The target is an endonuclease, or possibly one domain of it. Its binding site is a largely helical, hydrophobic surface, bordered by strands, loops and charged side chains.

Target sequence: MAETLTEELLRQSGNAVYRFGYEAIVQNLAQLANSFDRYSEVGERIRAIPDFIIADKNGKPDFVEVKFRWKPEVQYEKDYERFEKIGRFWSAKIIFVNCWEQPYFRISEPPYLDRNKKLQSKPLLEEKNWGIDKKLYDDYEELVHKYLTPTLIPSKN

The starting design is a 63-residue minibinder with two helices: SVEAFKRAARKYTRQSRDILSEFKSLVQNDPSDKEENAYIVQKIDDTLDVLDQMLAAVEALPN

Computed backbone of the complex, before any changes:
Amino acid sequence: MAETLTEELLRQSGNAVYRFGYEAIVQNLAQLANSFDRYSEVGERIRAIPDFIIADKNGKPDFVEVKFRWKPEVQYEKDYERFEKIGRFWSAKIIFVNCWEQPYFRISEPPYLDRNKKLQSKPLLEEKNWGIDKKLYDDYEELVHKYLTPTLIPSKN
Amino acid sequence: SVEAFKRAARKYTRQSRDILSEFKSLVQNDPSDKEENAYIVQKIDDTLDVLDQMLAAVEALPN
């Protein structure tokens, strides 16, 4: 859900956003999950392949990963190696959807972690390259509030 | 734009192919469990074919 909302926000802001047919890739690779354990370095590089490709109005391409986060105290140590791979091999931007605190959408560029292993990010609206309009952003902020924050409440849909 | 998407798709495919080819090489050079390794190689090759087909579809997009 978070990936879809982020994808649409960026597309409606006037960017070319493509989810490069990942379903077939994921299905084939999921059958190999135990084999990734034998080759953990390469396995994490495969898991670090970004969710989609964006090209802004000037043709500048970026690889983008979207990560939904439930709470600030959630440990990222299982993802630590993945951050290293995403940054080193893809120089991807990571859009965090942090459902506990507004603004929900934040963006990070390598290095994603500071010296204390804490995530460093800025509000997504501060990213100027993608032409995100404040009114459009507020519409998507409301969608996150309405549909993704209830996942922290027991009555799930 | 379509052209910007094609450039990004070429980069995506090249980098993903490089990672998968490295995985394939590691598996092919591993002397353990030859039957399982043959299956892994087949799945890697299937995945590489999917990447190539999707790039070809992107390259065919009208401007």
């Amino acid at each position: 859900m978070a990936e879809t909302l982020t994808e649409e926000l960026l597309r409606q802001s006037g960017n070319a956003v493509y989810r490069f047919g990942y379903e077939a890739i994921v299905q084939n690779l999921a059958q190999l999950a135990n084999s990734f354990d034998r080759y953990s370095e390469v396995g994490e590089r495969i898991r670090a392949i970004p969710d989609f490709i964006i090209a802004d109005k000037n043709g500048k391409p970026d690889f983008v990963e979207v990560k939904f986060r439930w709470k600030p105290e959630v440990q990222y140590e299982k993802d630590y190696e993945r951050f290293e791979k995403i940054g080193r091999f893809w120089s991807a931007k990571i859009i965090f959807v942090n459902c506990w605190e507004q603004p929900y959408f934040r963006i990070s560029e390598p290095p994603y972690l500071d010296r204390n292993k804490k995530l460093q990010s800025k509000p997504l609206l501060e990213e100027k390259n993608w032409g995100i309009d404040k009114k459009l952003y507020d519409d998507y902020e409301e969608l996150v509030h309405k549909y993704l924050t209830p996942t922290l409440i027991p009555s799930k849909n | 734009s379509v052209e910007a998407f094609k450039r990004a798709a070429r980069k995506y495919t090249r980098q993903s192919r490089d990672i998968l080819s490295e995985f394939k090489s590691l598996v092919q050079n591993d002397p353990s469990d030859k039957e399982e390794n043959a299956y892994i190689v087949q799945k890697i090759d299937d995945t590489l074919d999917v990447l190539d087909q999707m790039l070809a579809a992107v390259e065919a997009l009208p401007n």

Every structure and change in binding here is computed, and none is confirmed by measurement. Each step alters the working design, the best so far. Replaced residues always belong to the binder.

## Step 1: positions 16, 26 and 43

With tyrosine in place of both Ser16 and Leu26, and valine in place of Lys43, does the variant bind less or more avidly? Less avidly, by prediction.

Ser16 sits at the edge of target Ile49 and Trp90, and Leu26 rests on target Tyr39 and Val42, so tyrosines may crowd them. Valine cannot reproduce Lys43's hydrogen bond to target Gln31. No reliable pose emerges to test either idea.

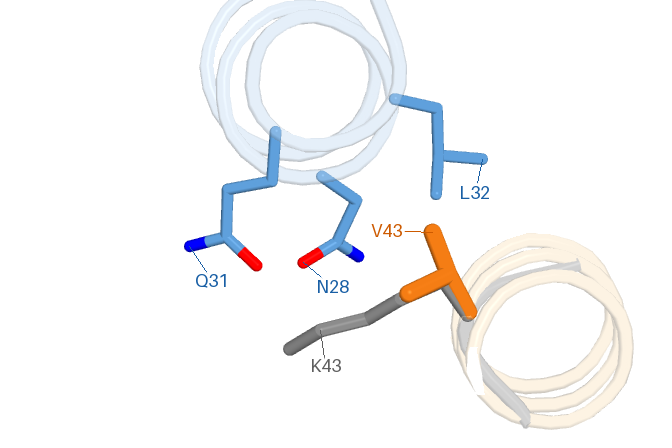
Valine in place of Lys43, overlaid on the earlier pose near target Gln31 and Leu32, with the old side chain gray, the new orange and target residues blue. Each close-up shows one of several predicted models, with close polar atoms joined by dashes; the text goes by what most predictions agree on, which may be fewer bonds.

## Step 2: positions 26 and 39

Do alanine in place of Leu26 and methionine in place of Tyr39 strengthen binding? No, predicted binding gets weaker.

Alanine offers less surface to target Tyr39 and Val42. Methionine lacks the hydroxyl with which the binder's own Tyr39 can hydrogen-bond to target Gln31. Either loss could matter, though the variant's placement is uncertain.

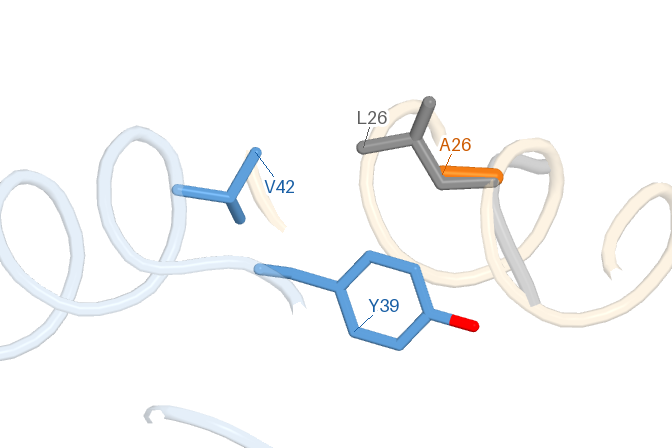
Alanine in place of Leu26, overlaid on the earlier pose beside target Tyr39 and Val42.

## Step 3: positions 11 and 27

Is binding preserved with asparagine in place of Lys11 and glutamate in place of Val27? No, it is predicted to fall.

These first-helix residues lie against target Phe63 and Tyr39, respectively. A short amide and a carboxylate probably cover aromatic rings poorly, but no dependable structure shows this.

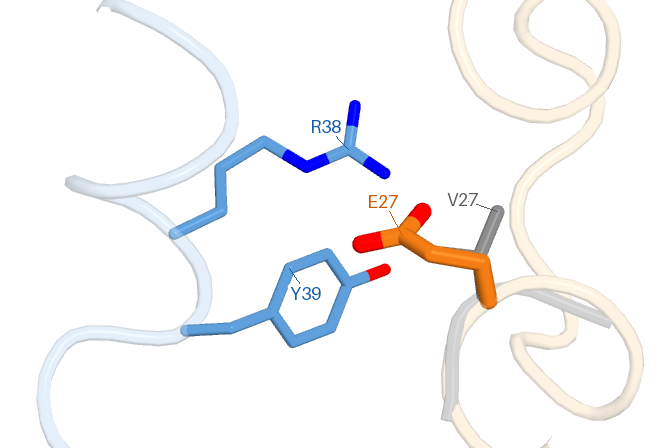
Glutamate in place of Val27, overlaid on the earlier pose beside target Arg38 and Tyr39.

## Step 4: positions 26 and 27

Might isoleucine in place of Leu26 and tyrosine in place of Val27 make a weaker binder? Yes, a weaker one in the model.

Both original residues touch target Tyr39. Isoleucine branches nearer the backbone and tyrosine is much larger than valine, so shape may be the trouble. The new contacts remain unresolved.

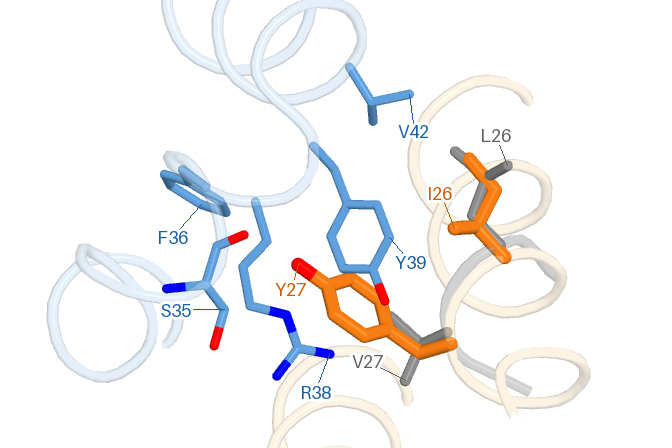
Isoleucine and tyrosine in place of Leu26 and Val27, overlaid on the earlier pose around target Tyr39.

## Step 5: positions 16, 37 and 50

Should tryptophan in place of Ser16, glutamate in place of Asn37 and threonine in place of Val50 count as a downgrade? Yes, a predicted downgrade, so the start remains the working design.

Asn37 hydrogen-bonds to target Arg38, and Val50 grazes target Ala24 and Ile25. Tryptophan may be too bulky beside target Ile49 and Trp90, but without a trustworthy pose the cause stays open.

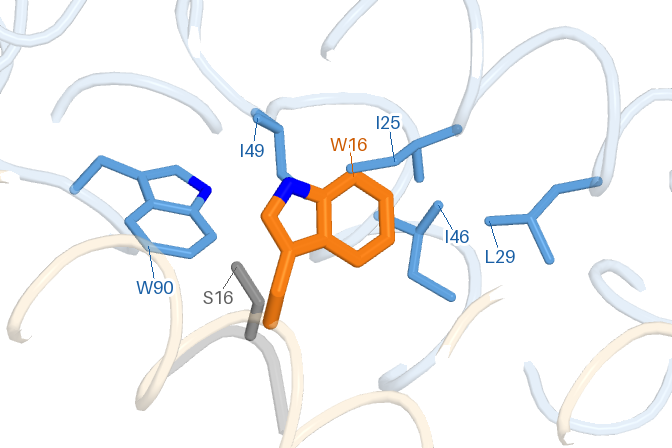
Tryptophan in place of Ser16, near target Ile46, Ile49 and Trp90.

## Step 6: positions 4, 15 and 54

Do glycine in place of Ala4, threonine in place of Gln15 and lysine in place of Met54 reduce affinity? No, they raise predicted affinity greatly, and all three enter the working design.

On the second helix, Met54 lies against target Phe20 and Gly21. Lysine keeps the ring contact and adds a salt bridge to target Glu23, as suits a hydrocarbon stem with a charged tip. Thr15 stays on target Trp90 but lacks glutamine's hydrogen bond to the target Phe89 backbone. Gly4 gives up packing on target Gly59 and only brushes target Pro61. The salt bridge is a plausible contributor, though no replacement is tested alone.

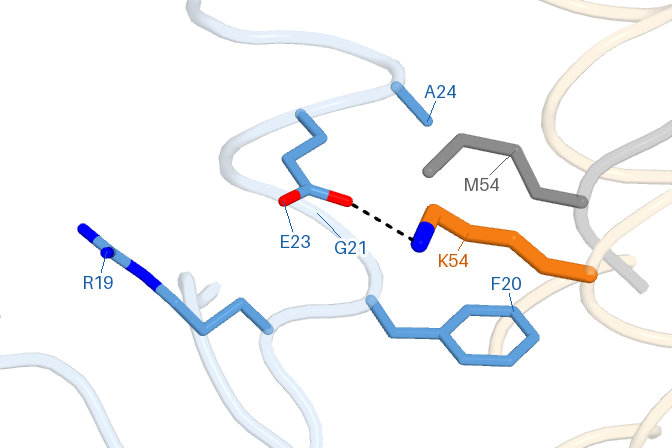
Lysine in place of Met54, near target Phe20, Gly21 and Glu23.

## Step 7: positions 9, 19 and 40

With leucine in place of Ala9, tryptophan in place of Ile19 and tyrosine in place of Ile40, is binding less or more avid? Far less avid, as computed.

Each larger residue reaches further: Leu9 to target Tyr18 and Ile53, Trp19 to target Phe89 and Trp90, and Tyr40 to target Ser35. However, binder Leu20 leaves target Ile46, and binder Glu36 loses its salt bridge to target Arg38. Added bulk may pry neighboring contacts apart.

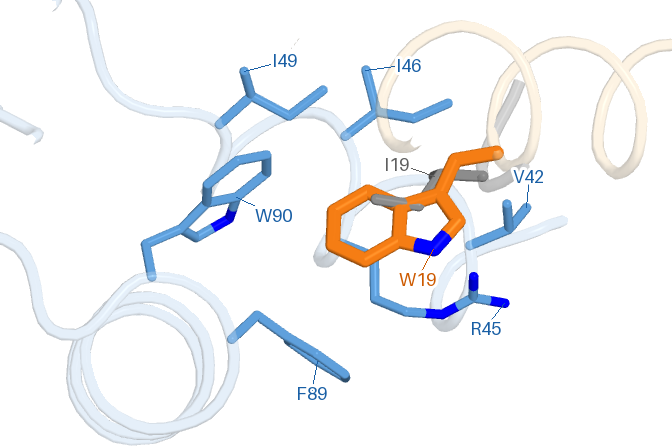
Tryptophan in place of Ile19, among target Arg45, Ile46, Phe89 and Trp90.

## Step 8: positions 26 and 37

Does tryptophan in place of both Leu26 and Asn37 strengthen binding? No, modelled binding gets much weaker.

In the working design, Leu26 meets target Tyr39 through packing and a backbone hydrogen bond, while Asn37 bonds to target Arg38. Large rings may not fit here, although the variant cannot be placed with confidence.

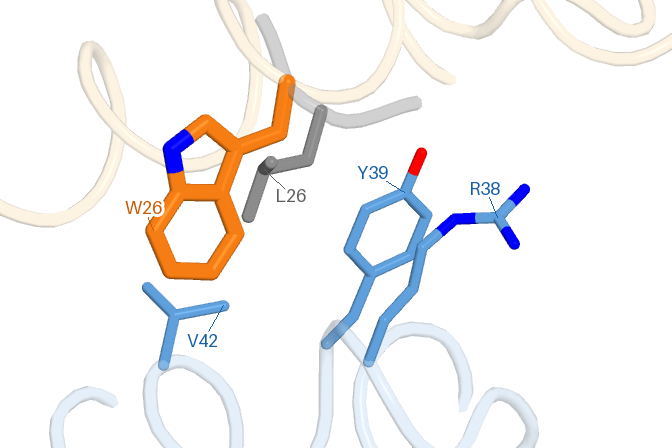
Tryptophan in place of Leu26, near target Arg38, Tyr39 and Val42.

## Step 9: positions 11 and 50

Is binding preserved with leucine in place of Lys11 and serine in place of Val50? No, it is sharply reduced in the prediction.

Leu11 keeps target Phe63 and adds target Pro61 and Asp62, while Ser50 loses valine's packing on target Ala24. The binder shifts, and its Tyr12 loses both packing and a hydrogen bond with target Pro50. These losses seem to outweigh the gains.

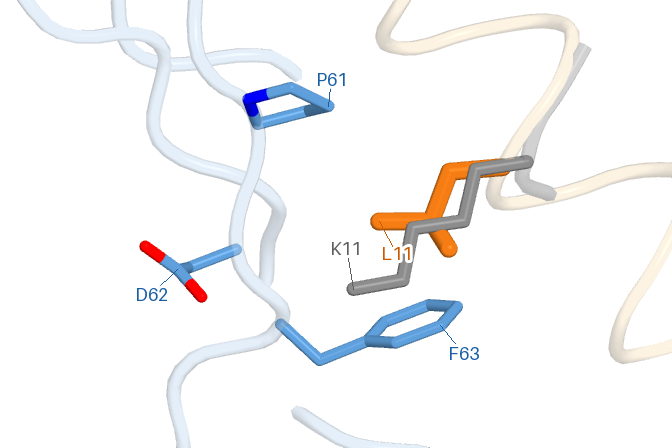
Leucine in place of Lys11 near target Pro61, Asp62 and Phe63, with the old binder overlaid on the new pose.

## Step 10: positions 26, 54 and 55

Might glutamine in place of Leu26, methionine in place of Lys54 and aspartate in place of Leu55 make a weaker binder? Yes, a far weaker one is predicted.

Gln26 still touches target Tyr39, but the backbone hydrogen bond goes. Met54 forfeits the salt bridge to target Glu23, and Asp55 loses leucine's faint contact with target Phe20. The missing polar links may account for the drop.

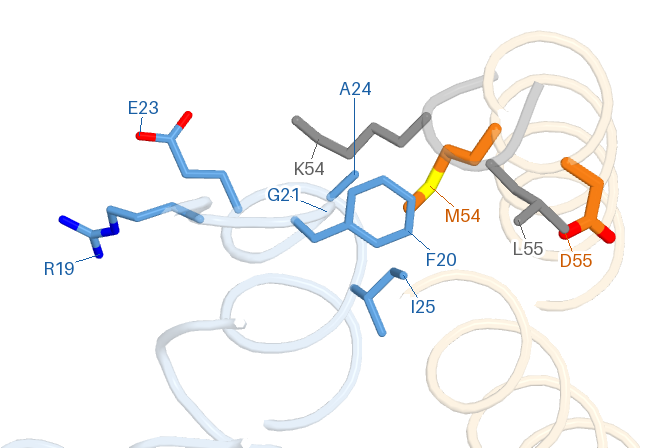
Methionine and aspartate in place of Lys54 and Leu55, near target Phe20 and Glu23.

## Step 11: positions 15, 26 and 54

Are isoleucine in place of Thr15, glutamine in place of Leu26 and glutamate in place of Lys54 a downgrade? Yes, a computed downgrade.

They keep their respective packing on target Trp90, Tyr39 and Phe20. Yet position 26 again loses its backbone hydrogen bond, and glutamate cannot form a salt bridge with target Glu23, suggesting that packing alone is not enough.

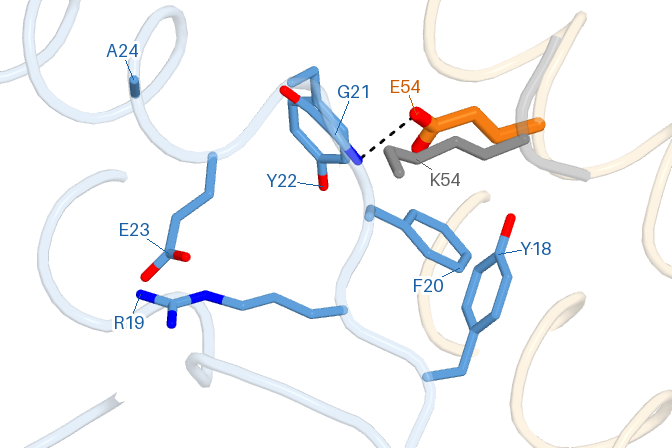
Glutamate in place of Lys54, near target Phe20 and Glu23.

## Step 12: positions 26, 40 and 55

Do tyrosine in place of Leu26, glutamate in place of Ile40 and glutamine in place of Leu55 reduce affinity? Yes, they reduce expected affinity.

Tyr26 gains target Val42 but loses the backbone bond to target Tyr39. Glu40 adds a hydrogen bond to target Ser35, and Gln55 remains peripheral. Binder Glu36 and Asn37 both release target Arg38, which may cost more than the additions return.

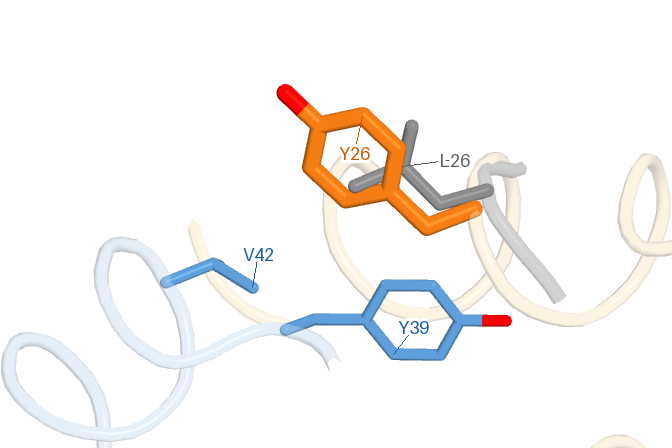
Tyrosine in place of Leu26, beside target Tyr39 and Val42.

## Step 13: positions 1 and 44

With asparagine in place of Ser1 and valine in place of Ile44, does the variant bind less or more avidly? More avidly, by prediction, and both replacements join the working design.

Ser1 makes backbone hydrogen bonds with target Asn58 and Gly59, which Asn1 merely skims. Val44, like isoleucine, hardly reaches target Leu29. The contacts do not explain this improvement.

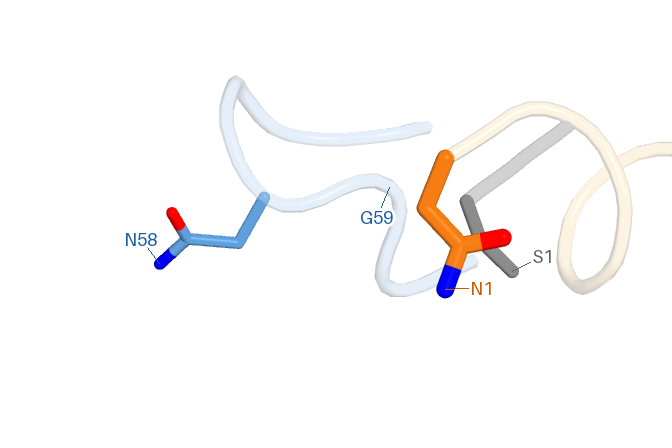
Asparagine in place of Ser1, beside target Asn58 and Gly59.

## Step 14: positions 8, 22 and 36

Do serine in place of Ala8, arginine in place of Glu22 and aspartate in place of Glu36 strengthen binding? No, predicted binding gets much weaker.

With the new pose uncertain, the old contacts offer the only clues. Arginine might suit nearby target Glu41, but it replaces Glu22's attraction to target Arg45 with likely repulsion. Aspartate shortens the reach to target Arg38, and serine brings polarity to target Pro61 and Phe63.

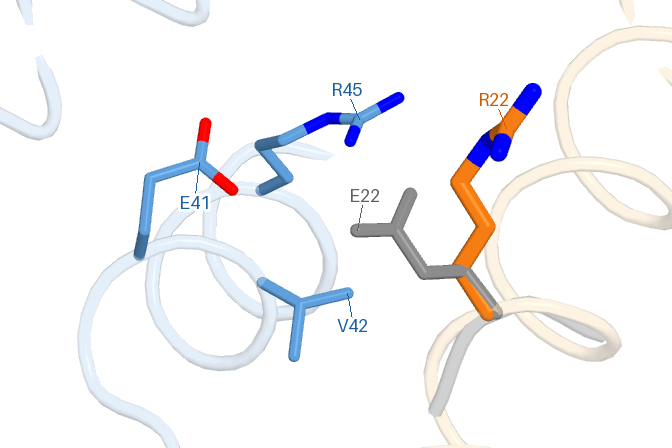
Arginine in place of Glu22, overlaid on the earlier pose near target Glu41 and Arg45.

## Step 15: positions 1 and 54

Is binding preserved with leucine in place of Asn1 and methionine in place of Lys54? No, it falls steeply in the model.

Position 1 keeps its faint contacts. Met54 still covers target Phe20 but cannot pair with target Glu23. This supports a role for the salt bridge, though Leu1 may share the blame.

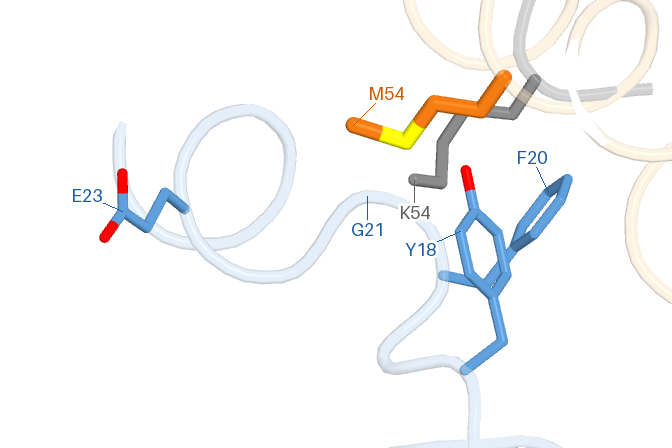
Methionine in place of Lys54, near target Phe20 and Glu23.

## Step 16: positions 4, 8 and 16

Might arginine in place of Gly4, leucine in place of Ala8 and asparagine in place of Ser16 make a weaker binder? Yes, a much weaker one, as computed.

Arg4 settles on target Pro61, Leu8 adds target Ile53 and Asp62, and Asn16 presses closer to target Ile49 and Trp90. Meanwhile, binder Tyr12 loses target Pro50 and binder Ile19 loses target Ile49. The larger side chains may unseat the first helix.

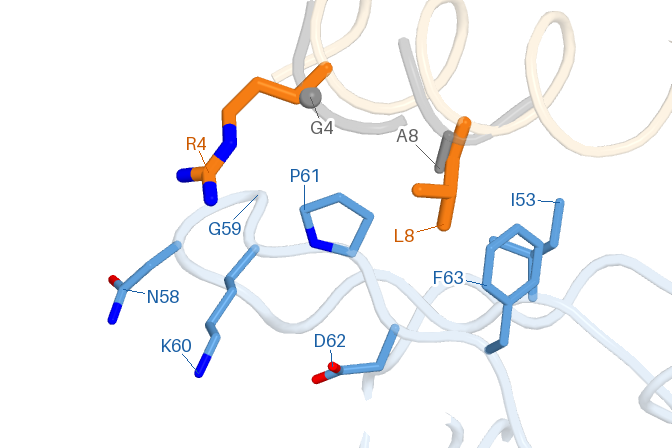
Arginine and leucine in place of Gly4 and Ala8, near target Ile53, Pro61 and Phe63.

## Step 17: positions 39 and 44

Should isoleucine in place of Tyr39 and tryptophan in place of Val44 count as a downgrade? Yes, a large predicted downgrade.

Binder Tyr39 lies on target Leu32 and hydrogen-bonds to target Gln31, a bond isoleucine's side chain cannot make. Tryptophan may overfill valine's space near target Leu29. No convincing pose confirms either explanation.

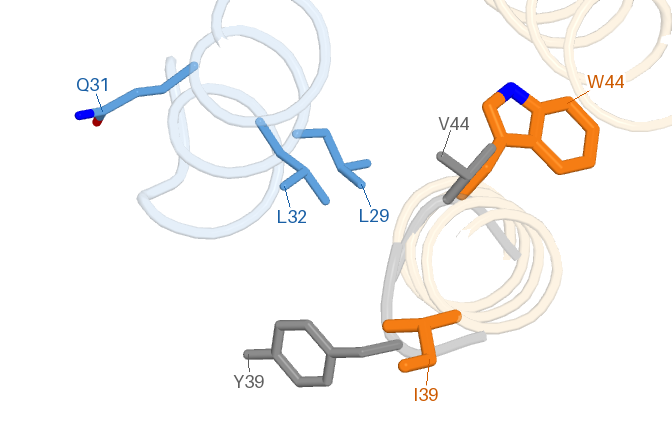
Isoleucine and tryptophan in place of Tyr39 and Val44, near target Leu29, Gln31 and Leu32.

## Step 18: positions 8, 19 and 36

Do arginine in place of Ala8, glutamate in place of Ile19 and glutamine in place of Glu36 reduce affinity? Yes, they greatly reduce computed affinity.

Ala8 faces target Pro61 and Phe63, and Ile19 nestles against target Arg45, Ile46 and Ile49. Burying charges there is probably costly, and neutral glutamine cannot keep the salt bridge to target Arg38. How the variant sits is unclear.

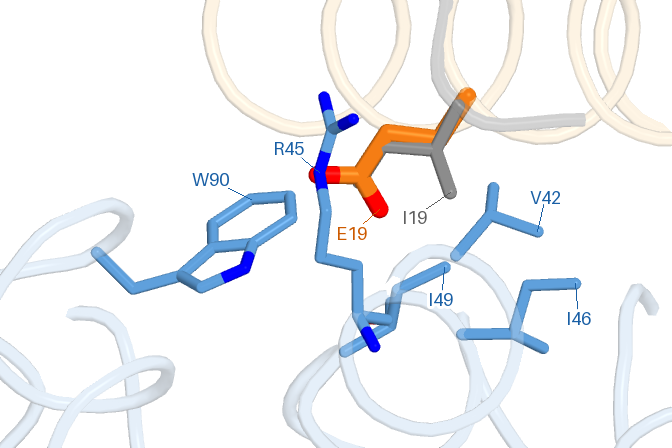
Glutamate in place of Ile19, overlaid on the earlier pose near target Arg45, Ile46 and Ile49.

## Step 19: positions 43 and 50

With phenylalanine in place of Lys43 and tyrosine in place of Val50, is binding less or more avid? Far less avid, by prediction.

Phe43 trades target Leu32 for target Ile25, Asn28 and Leu29. Tyr50 trades target Ala24 for target Phe20, hydrogen-bonding to its backbone. Binder Glu36 and Asn37 lose target Arg38, and binder Tyr12 loses its bond to target Gly21, so the rings may disturb the wider fit.

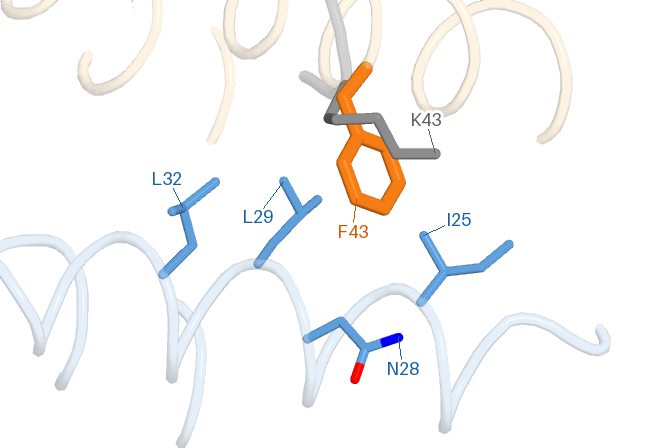
Phenylalanine in place of Lys43, among target Ile25, Asn28, Leu29 and Leu32.

## What the predictions favor

The best design comes from step 13 and is predicted to bind far better than the start. It carries Asn1, Gly4, Thr15, Val44 and Lys54.

Final sequence: NVEGFKRAARKYTRTSRDILSEFKSLVQNDPSDKEENAYIVQKVDDTLDVLDQKLAAVEALPN

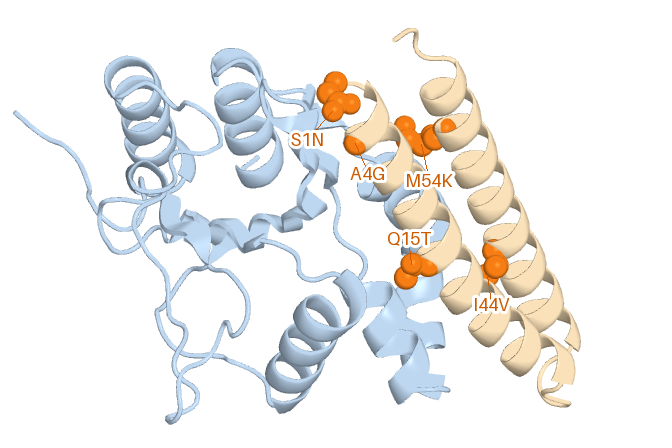
The final complex, with the target pale blue, the binder pale orange and side chains that differ from the start as orange spheres.

In this confidently modelled interface, the first helix supplies much of the hydrophobic contact. Binder Tyr12 sits among target Phe20, Ile49, Ile53, Phe63 and Trp90, and hydrogen-bonds to the target backbone at Gly21 and Pro50. Binder Ile19, Leu20 and Phe23 gather around target Ile46, while binder Phe5 covers target Tyr18. The predictions favor keeping a small residue at binder position 8 and leucine at 26.

They also favor complementary polar partners: binder Lys54 for target Glu23, binder Glu22 for target Arg45, binder Tyr39 for target Gln31, and binder Asp30, Glu36 and Asn37 for target Arg38.

Because the replacements come in groups, each individual preference is an inference. Together, the predictions argue against breaking those pairings, putting charges on hydrophobic patches, and adding bulk that gains local contact while loosening binder Tyr12 or the hold on target Arg38.